# Designing an antibody Fv against an SseB N-terminal domain protein

The target is the SseB protein N-terminal domain-containing protein from Leucobacter komagatae.

Target sequence: MIPPVLYLPMRMSDDGTSGADLRELPDGRRALLAYTALDRLALQCGEEQPWSLVGIEALAELKSEHKFDVVAFDPEIAPQLRVGGKLL

Starting Fv, numbered sequentially along each chain: VH: QVQLQQSAAELARPGASVKMSCKASGYGAKIANIHWVKQRPGQGLEWIGYIYLDTGFTEYNQNFKDKTTLTADKSSSTAYMQLNSLTSEDSAVYYCARTRPTLSMAYWGQGTLVTVSA VL: DIVLTQSPASLAVSLGQRATISCRASESVKGEYFQYLNWFQQTPGQPPKLLIYGGSKLESGVPARFSGSGSGTDFSLNIHPMEEDDTAMYFCQQSFEPPWTFGGGTKLEIK

Modelled complex:
Amino acid sequence: MIPPVLYLPMRMSDDGTSGADLRELPDGRRALLAYTALDRLALQCGEEQPWSLVGIEALAELKSEHKFDVVAFDPEIAPQLRVGGKLL
Amino acid sequence: QVQLQQSAAELARPGASVKMSCKASGYGAKIANIHWVKQRPGQGLEWIGYIYLDTGFTEYNQNFKDKTTLTADKSSSTAYMQLNSLTSEDSAVYYCARTRPTLSMAYWGQGTLVTVSA
Amino acid sequence: DIVLTQSPASLAVSLGQRATISCRASESVKGEYFQYLNWFQQTPGQPPKLLIYGGSKLESGVPARFSGSGSGTDFSLNIHPMEEDDTAMYFCQQSFEPPWTFGGGTKLEIK
Repeated sequence: MIPPVLYLPMRMSDDGTSGADLRELPDGRRALLAYTALDRLALQCGEEQPWSLVGIEALAELKSEHKFDVVAFDPEIAPQLRVGGKLL
Repeated sequence: QVQLQQSAAELARPGASVKMSCKASGYGAKIANIHWVKQRPGQGLEWIGYIYLDTGFTEYNQNFKDKTTLTADKSSSTAYMQLNSLTSEDSAVYYCARTRPTLSMAYWGQGTLVTVSA
Repeated sequence: DIVLTQSPASLAVSLGQRATISCRASESVKGEYFQYLNWFQQTPGQPPKLLIYGGSKLESGVPARFSGSGSGTDFSLNIHPMEEDDTAMYFCQQSFEPPWTFGGGTKLEIK
């Protein structure tokens, strides 16, 4: 069941711009990381992880703005992909 | 590093409106989620609501939904709160605060004093 | 709405001794992975300062003499040893469900 809002971990660039954190899956597809609850994002991505909140209806707009193939809901993140309370 | 800078104190008459600002700076400022909190002199704290700067998504405490309007300007990393139909009950310090994923308000602005007098 | 009841409303503690402030929530503030109970300190003319989050997690830069405990509906803030700088108002706050709410506050001063 997908809630009406999603929490997206965001990647911050050195110039202050931001974008959704996209990850390459083993099969070559690019995934948008999305969490259905913020505490799940905090657990998996870290307590210092920048994030944004979007309505579920905004996924189509996100697809047109970002190149991703699938949405990964509540993905588990390997510990080595985190440093300083946020995703590498 | 992470900072929230609020606009100057406001003096207003009953029935008027005021609009105050909260500018975020530092890591993640352009996507910050900004919460607003009211504190009347010598009294406790009331949560007003929040806004996400990048998406404009908002949620209001029901007690404030007819009193307040939250808006954002992503390009300047600034949140705004407008108070409408001012009365003496609106005289207070209004704080903005920013949360981490733990939903803890770790960063606070210095507050904006609103004084409503005839 | 989740009501937070703080006790006592005011407290005087001798320098070097223990101050204990309690917060009771009308409903559990325990989520799947985190407890959404926070503690703030506020001195006059200043914004609130986060001391404890997640019920018991010490905020970075906050002295270790501050500690939080409790679970679900019953929480405590402890200050030991009490120092002069700890004279302030203290508030608990829940971020479990909107509207977010604060306790009524506890005035702490040196006896």

All structures and binding effects described here come from computation, not from experiment.

## Design 1: H:G28A and H:F57I

What do H:G28A and H:F57I do to the starting design? (H: and L: mark the antibody's heavy and light chains; residues without a prefix belong to the target.)

Result: The pair is predicted to boost binding. In CDR-H1, H:G28 only grazes M12, whereas alanine's methyl group rests against M12 and P50. In CDR-H2, isoleucine keeps the phenylalanine's contact with L53 and trades V5 for V54.

Some packing is lost: H:I31 on M12, H:P101 on L38 and L:Y53 on E47. A closer nonpolar fit may outweigh this, though neither substitution can be credited alone. Both carry forward into the best design so far.

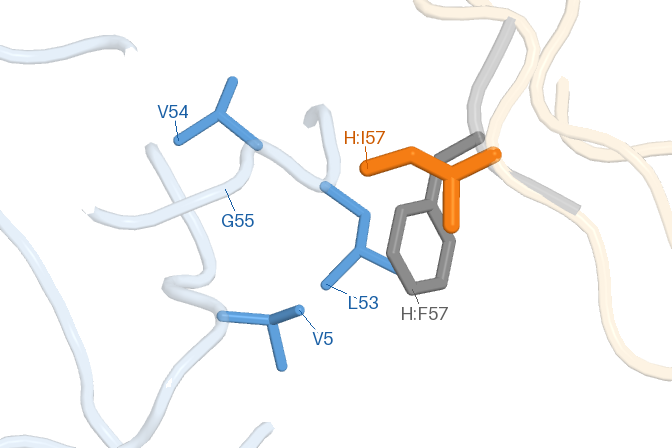
H:F57I, with the old side chain in gray, the new one in orange and target residues V5, L53, V54 and G55 in blue. Each close-up shows one of several predicted models, with close polar atoms joined by dashes; the discussion ignores those that don't recur across predictions.

## Design 2: H:Y27L and H:R100K

How does the Fv fare with H:Y27L and H:R100K?

Result: They are expected to hurt badly, and the complex can no longer be modelled with confidence. H:Y27 in CDR-H1 lies against M12, P50 and K86, while H:R100 in CDR-H3 forms a salt bridge with E48. Leucine lacks the broad ring, and lysine keeps the charge but has a different tip. Either change could be responsible, and neither is kept.

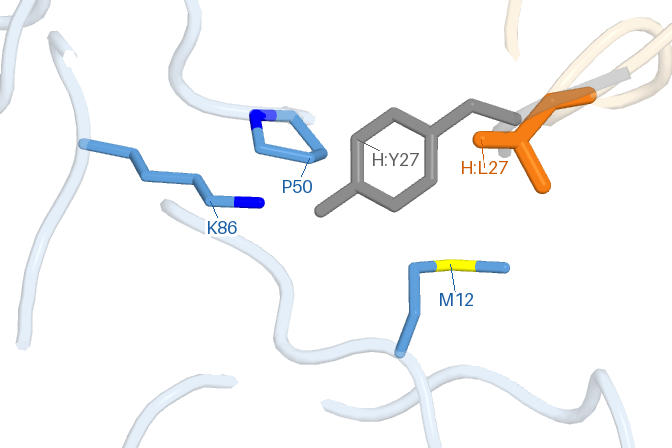
H:Y27L with target residues M12, P50 and K86.

## Design 3: L:E32K and L:Y33Q

What follows from L:E32K and L:Y33Q, neighbors in CDR-L1?

Result: Predicted binding diminishes sharply, with no reliable placement on the target. In the best design so far, both residues make backbone hydrogen bonds to D39. L:E32 sits near the like charge of D39 but forms a salt bridge with R40, and L:Y33 leans on R40 and L43. Lysine might suit D39 yet repel R40, while glutamine gives up the aromatic surface. The pair is dropped.

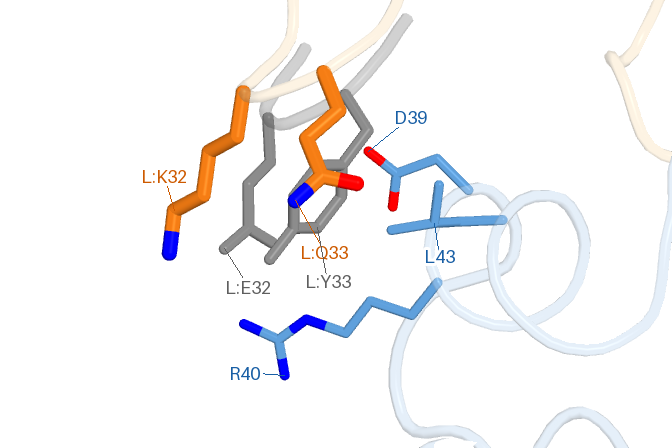
L:E32K and L:Y33Q laid onto the earlier design's pose, with target residues D39, R40 and L43.

## Design 4: H:R100S

What is the effect of H:R100S by itself?

Result: This substitution is expected to hurt severely, leaving the binding mode uncertain. Serine is short and neutral, so it cannot reproduce the salt bridge to E48. The arginine appears to be an anchor, and it stays.

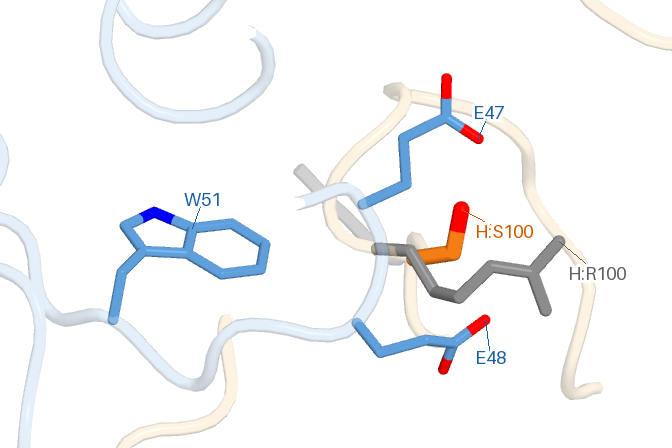
H:R100S laid onto the earlier design's pose, with target residues E47, E48 and W51.

## Design 5: H:Y27T and H:I57L

How do H:Y27T and H:I57L compare with the best design so far?

Result: Together they are predicted to diminish binding. Threonine makes no consistent target contact where H:Y27 covers M12, P50 and K86. Leucine keeps the contact H:I57 has with L53 but loses V54, and H:P101 comes away from Q49. Reduced packing is a plausible cause, although its share at each position is unknown. Both substitutions are discarded.

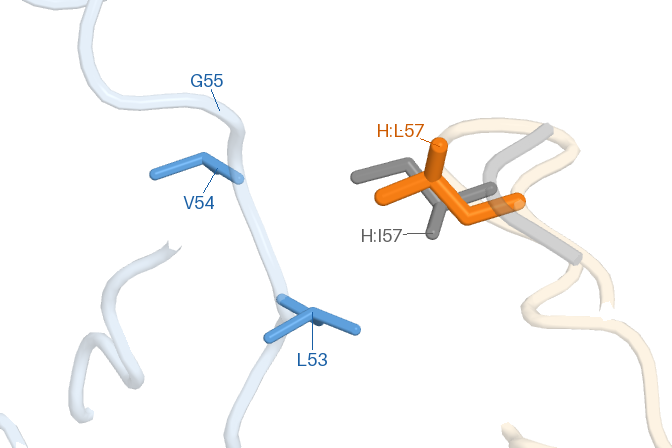
H:I57L with target residues L53, V54 and G55.

## Design 6: H:T55R and H:P101D

What happens with H:T55R in CDR-H2 and H:P101D in CDR-H3?

Result: A large loss of binding is predicted, and no trustworthy complex emerges. H:T55 hydrogen-bonds to the backbone of L53, a close interaction that a long arginine may not reproduce. H:P101 nestles among L41, A42, E47, Q49 and W51. Aspartate would put a negative charge into this partly nonpolar site, next to acidic E47. Neither is adopted.

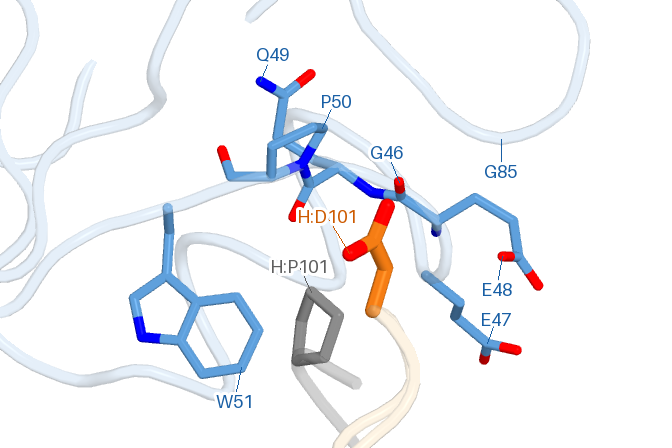
H:P101D laid onto the earlier design's pose, with target residues including E47, E48, Q49 and W51.

## Design 7: H:A28M and H:I31D

Do H:A28M and H:I31D in CDR-H1 help or hurt?

Result: They are expected to hurt greatly, and the Fv's position becomes unreliable. H:A28 touches M12 and P50, and H:I31 touches M10 and P50. Methionine may crowd the space that alanine fills, while aspartate brings a charge to a greasy surface. The best design so far is unchanged.

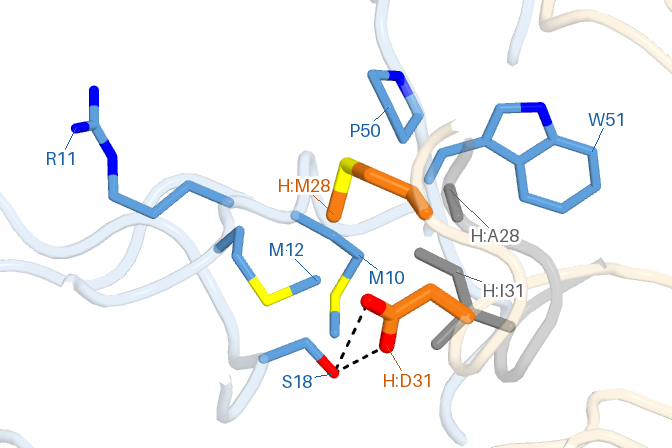
H:A28M and H:I31D with target residues including M10, M12, P50 and W51.

## Design 8: H:R100L and H:P101G

How does CDR-H3 respond to H:R100L and H:P101G?

Result: The combination is predicted to diminish binding steeply, with no dependable binding mode. Leucine cannot form the salt bridge to E48. Glycine removes the proline ring that sits against L41, A42, E47, Q49 and W51, and probably loosens the loop too. Both are set aside.

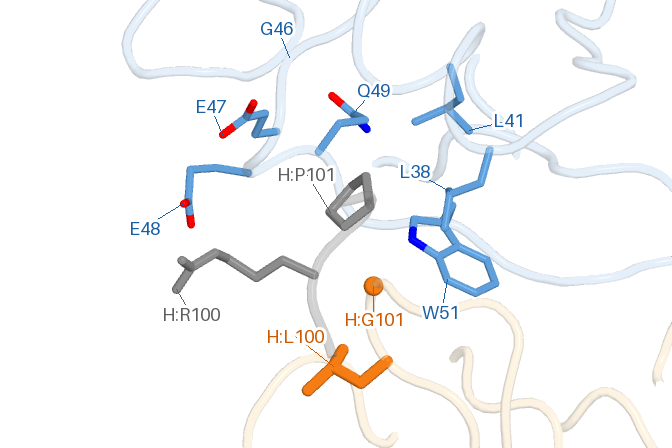
H:R100L and H:P101G with target residues including L41, E47, E48, Q49 and W51.

## Design 9: H:Y50D and H:Y52E

What comes of H:Y50D and H:Y52E in CDR-H2?

Result: Here the substitutions are expected to hurt substantially, and the modelled complex is uncertain. H:Y50 only brushes L53, but H:Y52 hydrogen-bonds to W51 and lies along W51, S52 and L53. Carboxylates would likely cover this uncharged strand poorly and be costly to bury. The tyrosines remain.

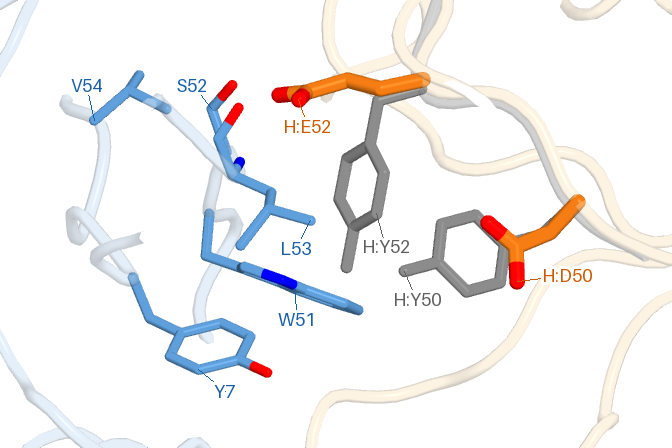
H:Y50D and H:Y52E laid onto the earlier design's pose, with target residues including W51, S52 and L53.

## Design 10: H:R100T

What does the single substitution H:R100T do?

Result: It is predicted to diminish binding drastically, leaving no convincing placement. Like serine, threonine offers a hydroxyl group but lacks the length and charge that arginine brings to E48. It is not kept.

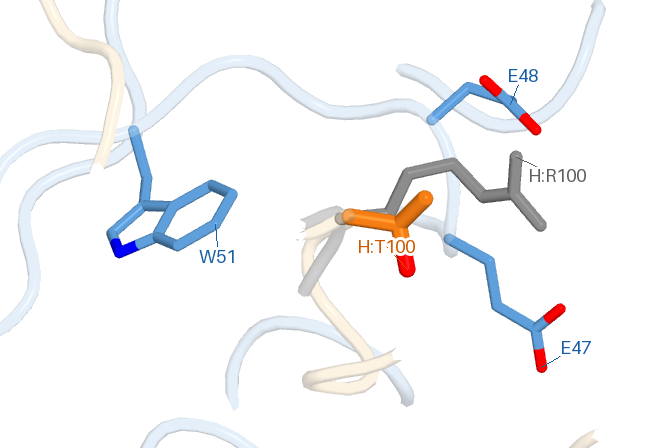
H:R100T laid onto the earlier design's pose, with target residues E47, E48 and W51.

## Design 11: H:T99V and L:Y36H

What changes with H:T99V in CDR-H3 and L:Y36H in CDR-L1?

Result: The pair is expected to help. H:T99 hardly meets W51, whereas valine, with a methyl group in place of the hydroxyl, packs against it. L:Y36 only skims D39, whereas the smaller histidine hydrogen-bonds to it.

Nearby, L:Y33 gains packing on D39, L:F34 settles against D39 and A42, and L:E32 no longer sits close to the like charge of D39. Each substitution seems to suit its target neighbor, but their contributions cannot be separated. Both join the best design so far.

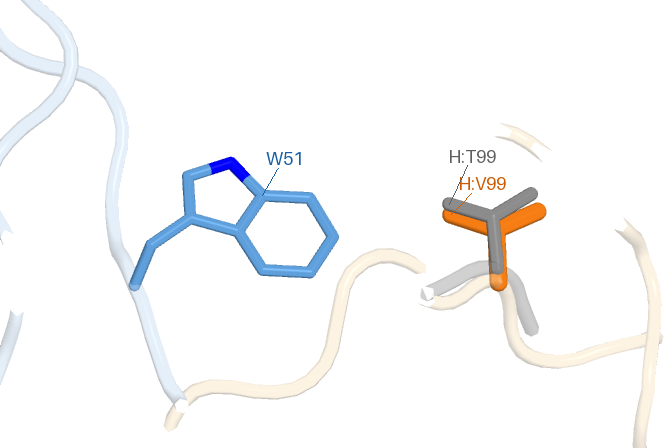
H:T99V with target residue W51.

## Design 12: H:N33F and L:G31R

How does the Fv fare with H:N33F in CDR-H1 and L:G31R in CDR-L1?

Result: Binding is predicted to diminish greatly, and the Fv cannot be placed reliably. H:N33 already rests on W51, and L:G31 lies just within reach of D39. A ring beside tryptophan and a positive charge beside aspartate look chemically sensible, but either larger side chain may lack room. Neither carries forward.

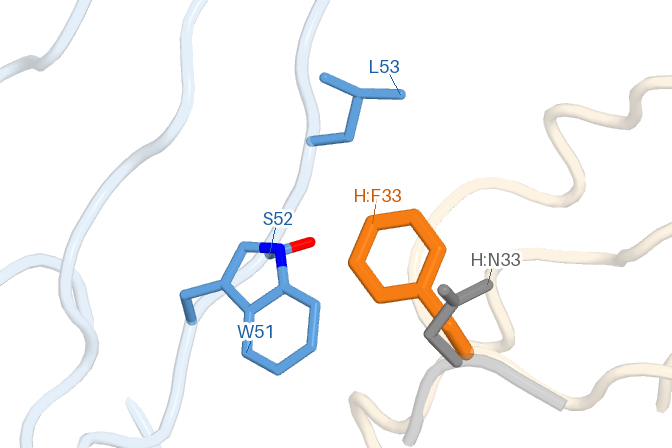
H:N33F laid onto the earlier design's pose, with target residues W51, S52 and L53.

## Design 13: H:I31Y

What is the effect of H:I31Y alone?

Result: This substitution is predicted to boost binding. In the best design so far, H:I31 contacts M10, M12 and P50. Tyrosine gives up P50, keeps both methionines and extends to S18, hydrogen-bonding to that residue and to the backbone of G19. Neighboring H:K30 also gains a hydrogen bond to S18.

The site seems to favor a ring that covers the methionines and carries a polar tip to their edge. H:Y31 is carried forward.

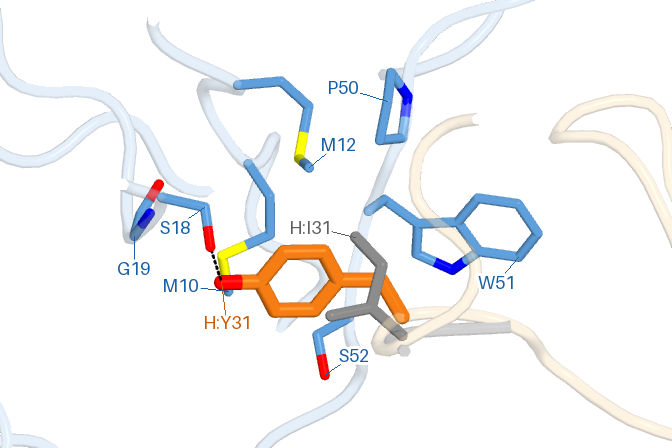
H:I31Y with target residues including M10, M12, S18 and G19.

## Design 14: H:P101G and L:Y33P

What happens when H:P101G is combined with L:Y33P?

Result: They are expected to hurt heavily, with no credible complex. Glycine again removes the ring that fits among L41, A42, E47, Q49 and W51. L:Y33 packs against D39, R40 and L43 and makes a backbone hydrogen bond to D39. Proline has neither the aromatic surface nor a backbone NH to donate, so both sites may suffer. The pair is dropped.

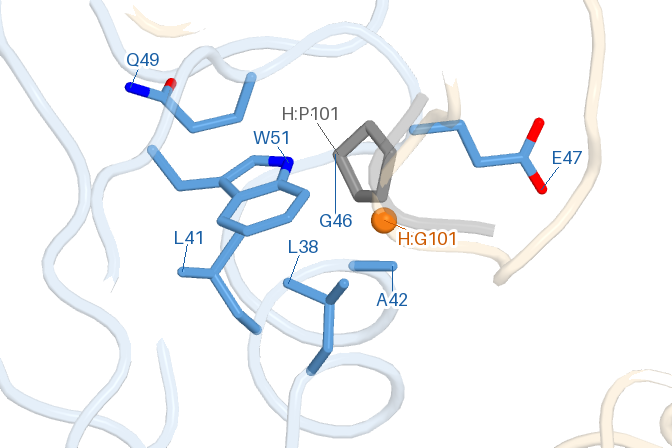
H:P101G with target residues including L41, A42, E47, Q49 and W51.

## Design 15: H:Y31R and H:Y107Q

How do H:Y31R and the CDR-H3 substitution H:Y107Q compare with the best design so far?

Result: Predicted binding diminishes by a wide margin. Arginine retains the contact with M10 and the hydrogen bond to S18, but loses the tyrosine's packing on M12 and S18 and its bond to G19. H:Y107 only grazes E48, and glutamine makes no lasting target contact.

H:P101 regains L38, but H:K30 loses its bond to S18, H:Y52 leaves S52 and H:V99 leaves W51. This suggests a wider loosening, to which either substitution could contribute. Neither is kept.

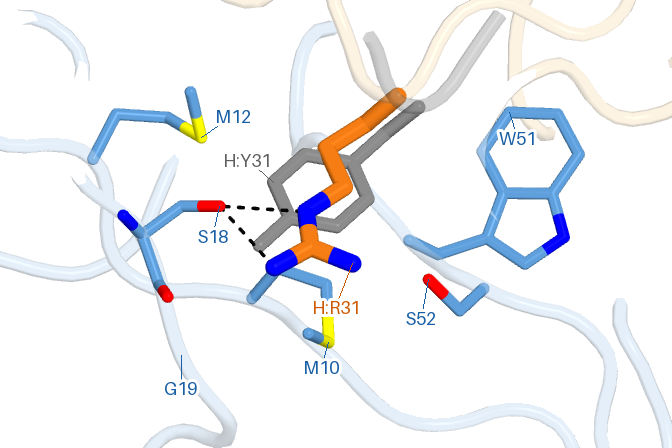
H:Y31R with target residues including M10, M12, S18 and G19.

## Design 16: H:P101H and L:H36K

Do H:P101H and L:H36K help or hurt?

Result: They are expected to hurt considerably. Histidine at H:101 keeps E47, Q49 and W51, and adds packing on E48 and a hydrogen bond to its backbone, but loses L41 and A42. Lysine at L:36 turns the hydrogen bond with D39 into a salt bridge. Meanwhile, H:N33 loses W51 and H:Y52 loses S52.

The new polar interactions apparently do not repay the lost packing. The best design so far stands.

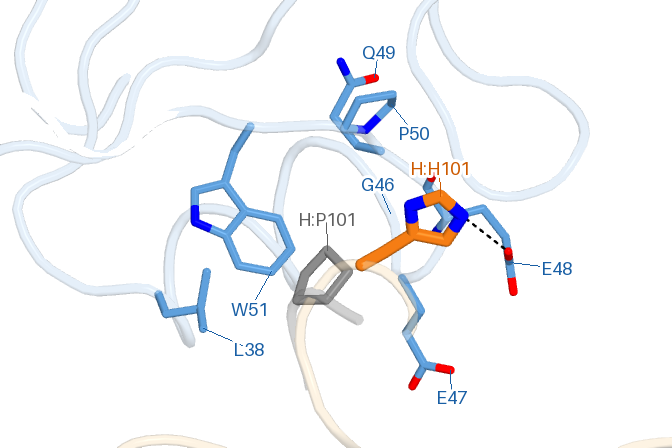
H:P101H with target residues including E47, E48, Q49 and W51.

## Design 17: H:R100K

What does H:R100K do on its own?

Result: It is predicted to diminish binding strongly. The salt bridge to E48 disappears, lysine finds no stable partner, and the Fv shifts on the target. L:E32 and L:Y33 lose their backbone hydrogen bonds to D39, and L:Y33 comes off R40.

Positive charge alone is apparently insufficient. Arginine's reach and flat guanidinium group may be what matters, which also fits the designs with serine, threonine and leucine here. H:R100 stays.

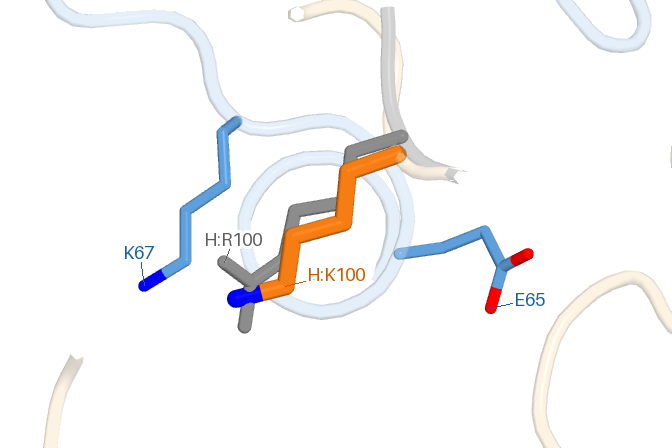
H:R100K, with the old binder laid onto the new pose and target residues E65 and K67.

## The final design

Design 13 is the best overall, combining H:G28A, H:I31Y, H:F57I, H:T99V and L:Y36H. It is predicted to bind far better than the starting design, and its interface is modelled with confidence.

Final sequence: VH: QVQLQQSAAELARPGASVKMSCKASGYAAKYANIHWVKQRPGQGLEWIGYIYLDTGITEYNQNFKDKTTLTADKSSSTAYMQLNSLTSEDSAVYYCARVRPTLSMAYWGQGTLVTVSA VL: DIVLTQSPASLAVSLGQRATISCRASESVKGEYFQHLNWFQQTPGQPPKLLIYGGSKLESGVPARFSGSGSGTDFSLNIHPMEEDDTAMYFCQQSFEPPWTFGGGTKLEIK

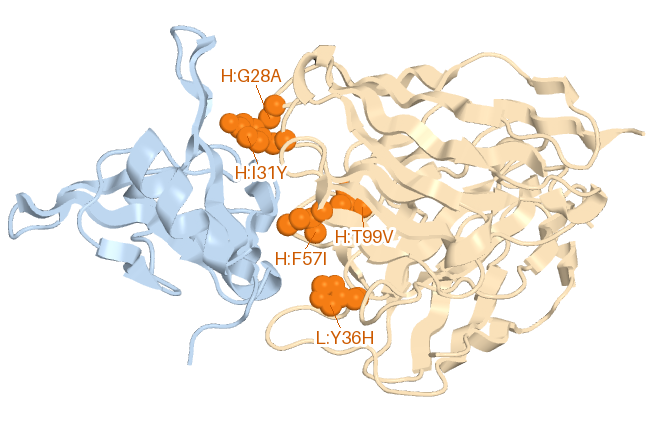
The whole final complex, with the target in pale blue, the binder in pale orange and side chains that differ from the start as orange spheres.

## What this target wants from a binder

At the acidic loop, the predictions favor arginine at H:100 opposite E48, with L:Y53 and L:K57 engaging E47. Beside it, they favor a compact proline at H:101 against L41, A42 and W51.

On the M10, M12 and P50 surface, they favor tyrosine at H:27, a small alanine at H:28 and tyrosine at H:31 reaching S18 and G19. Along W51 to V54, the preferred set combines packing from H:N33, H:Y52, H:I57 and H:V99 with hydrogen bonds from H:Y52, H:D54 and H:T55. At the helix, it pairs L:E32 with R40, lays the rings of L:Y33 and L:F34 against L43, and places L:H36 at D39.

The predictions argue against replacing H:R100, even with lysine. With less certainty, because these substitutions come in pairs, they also argue against replacing H:P101, removing contacting aromatic rings, putting charges on nonpolar patches and adding bulk where a small residue already fits.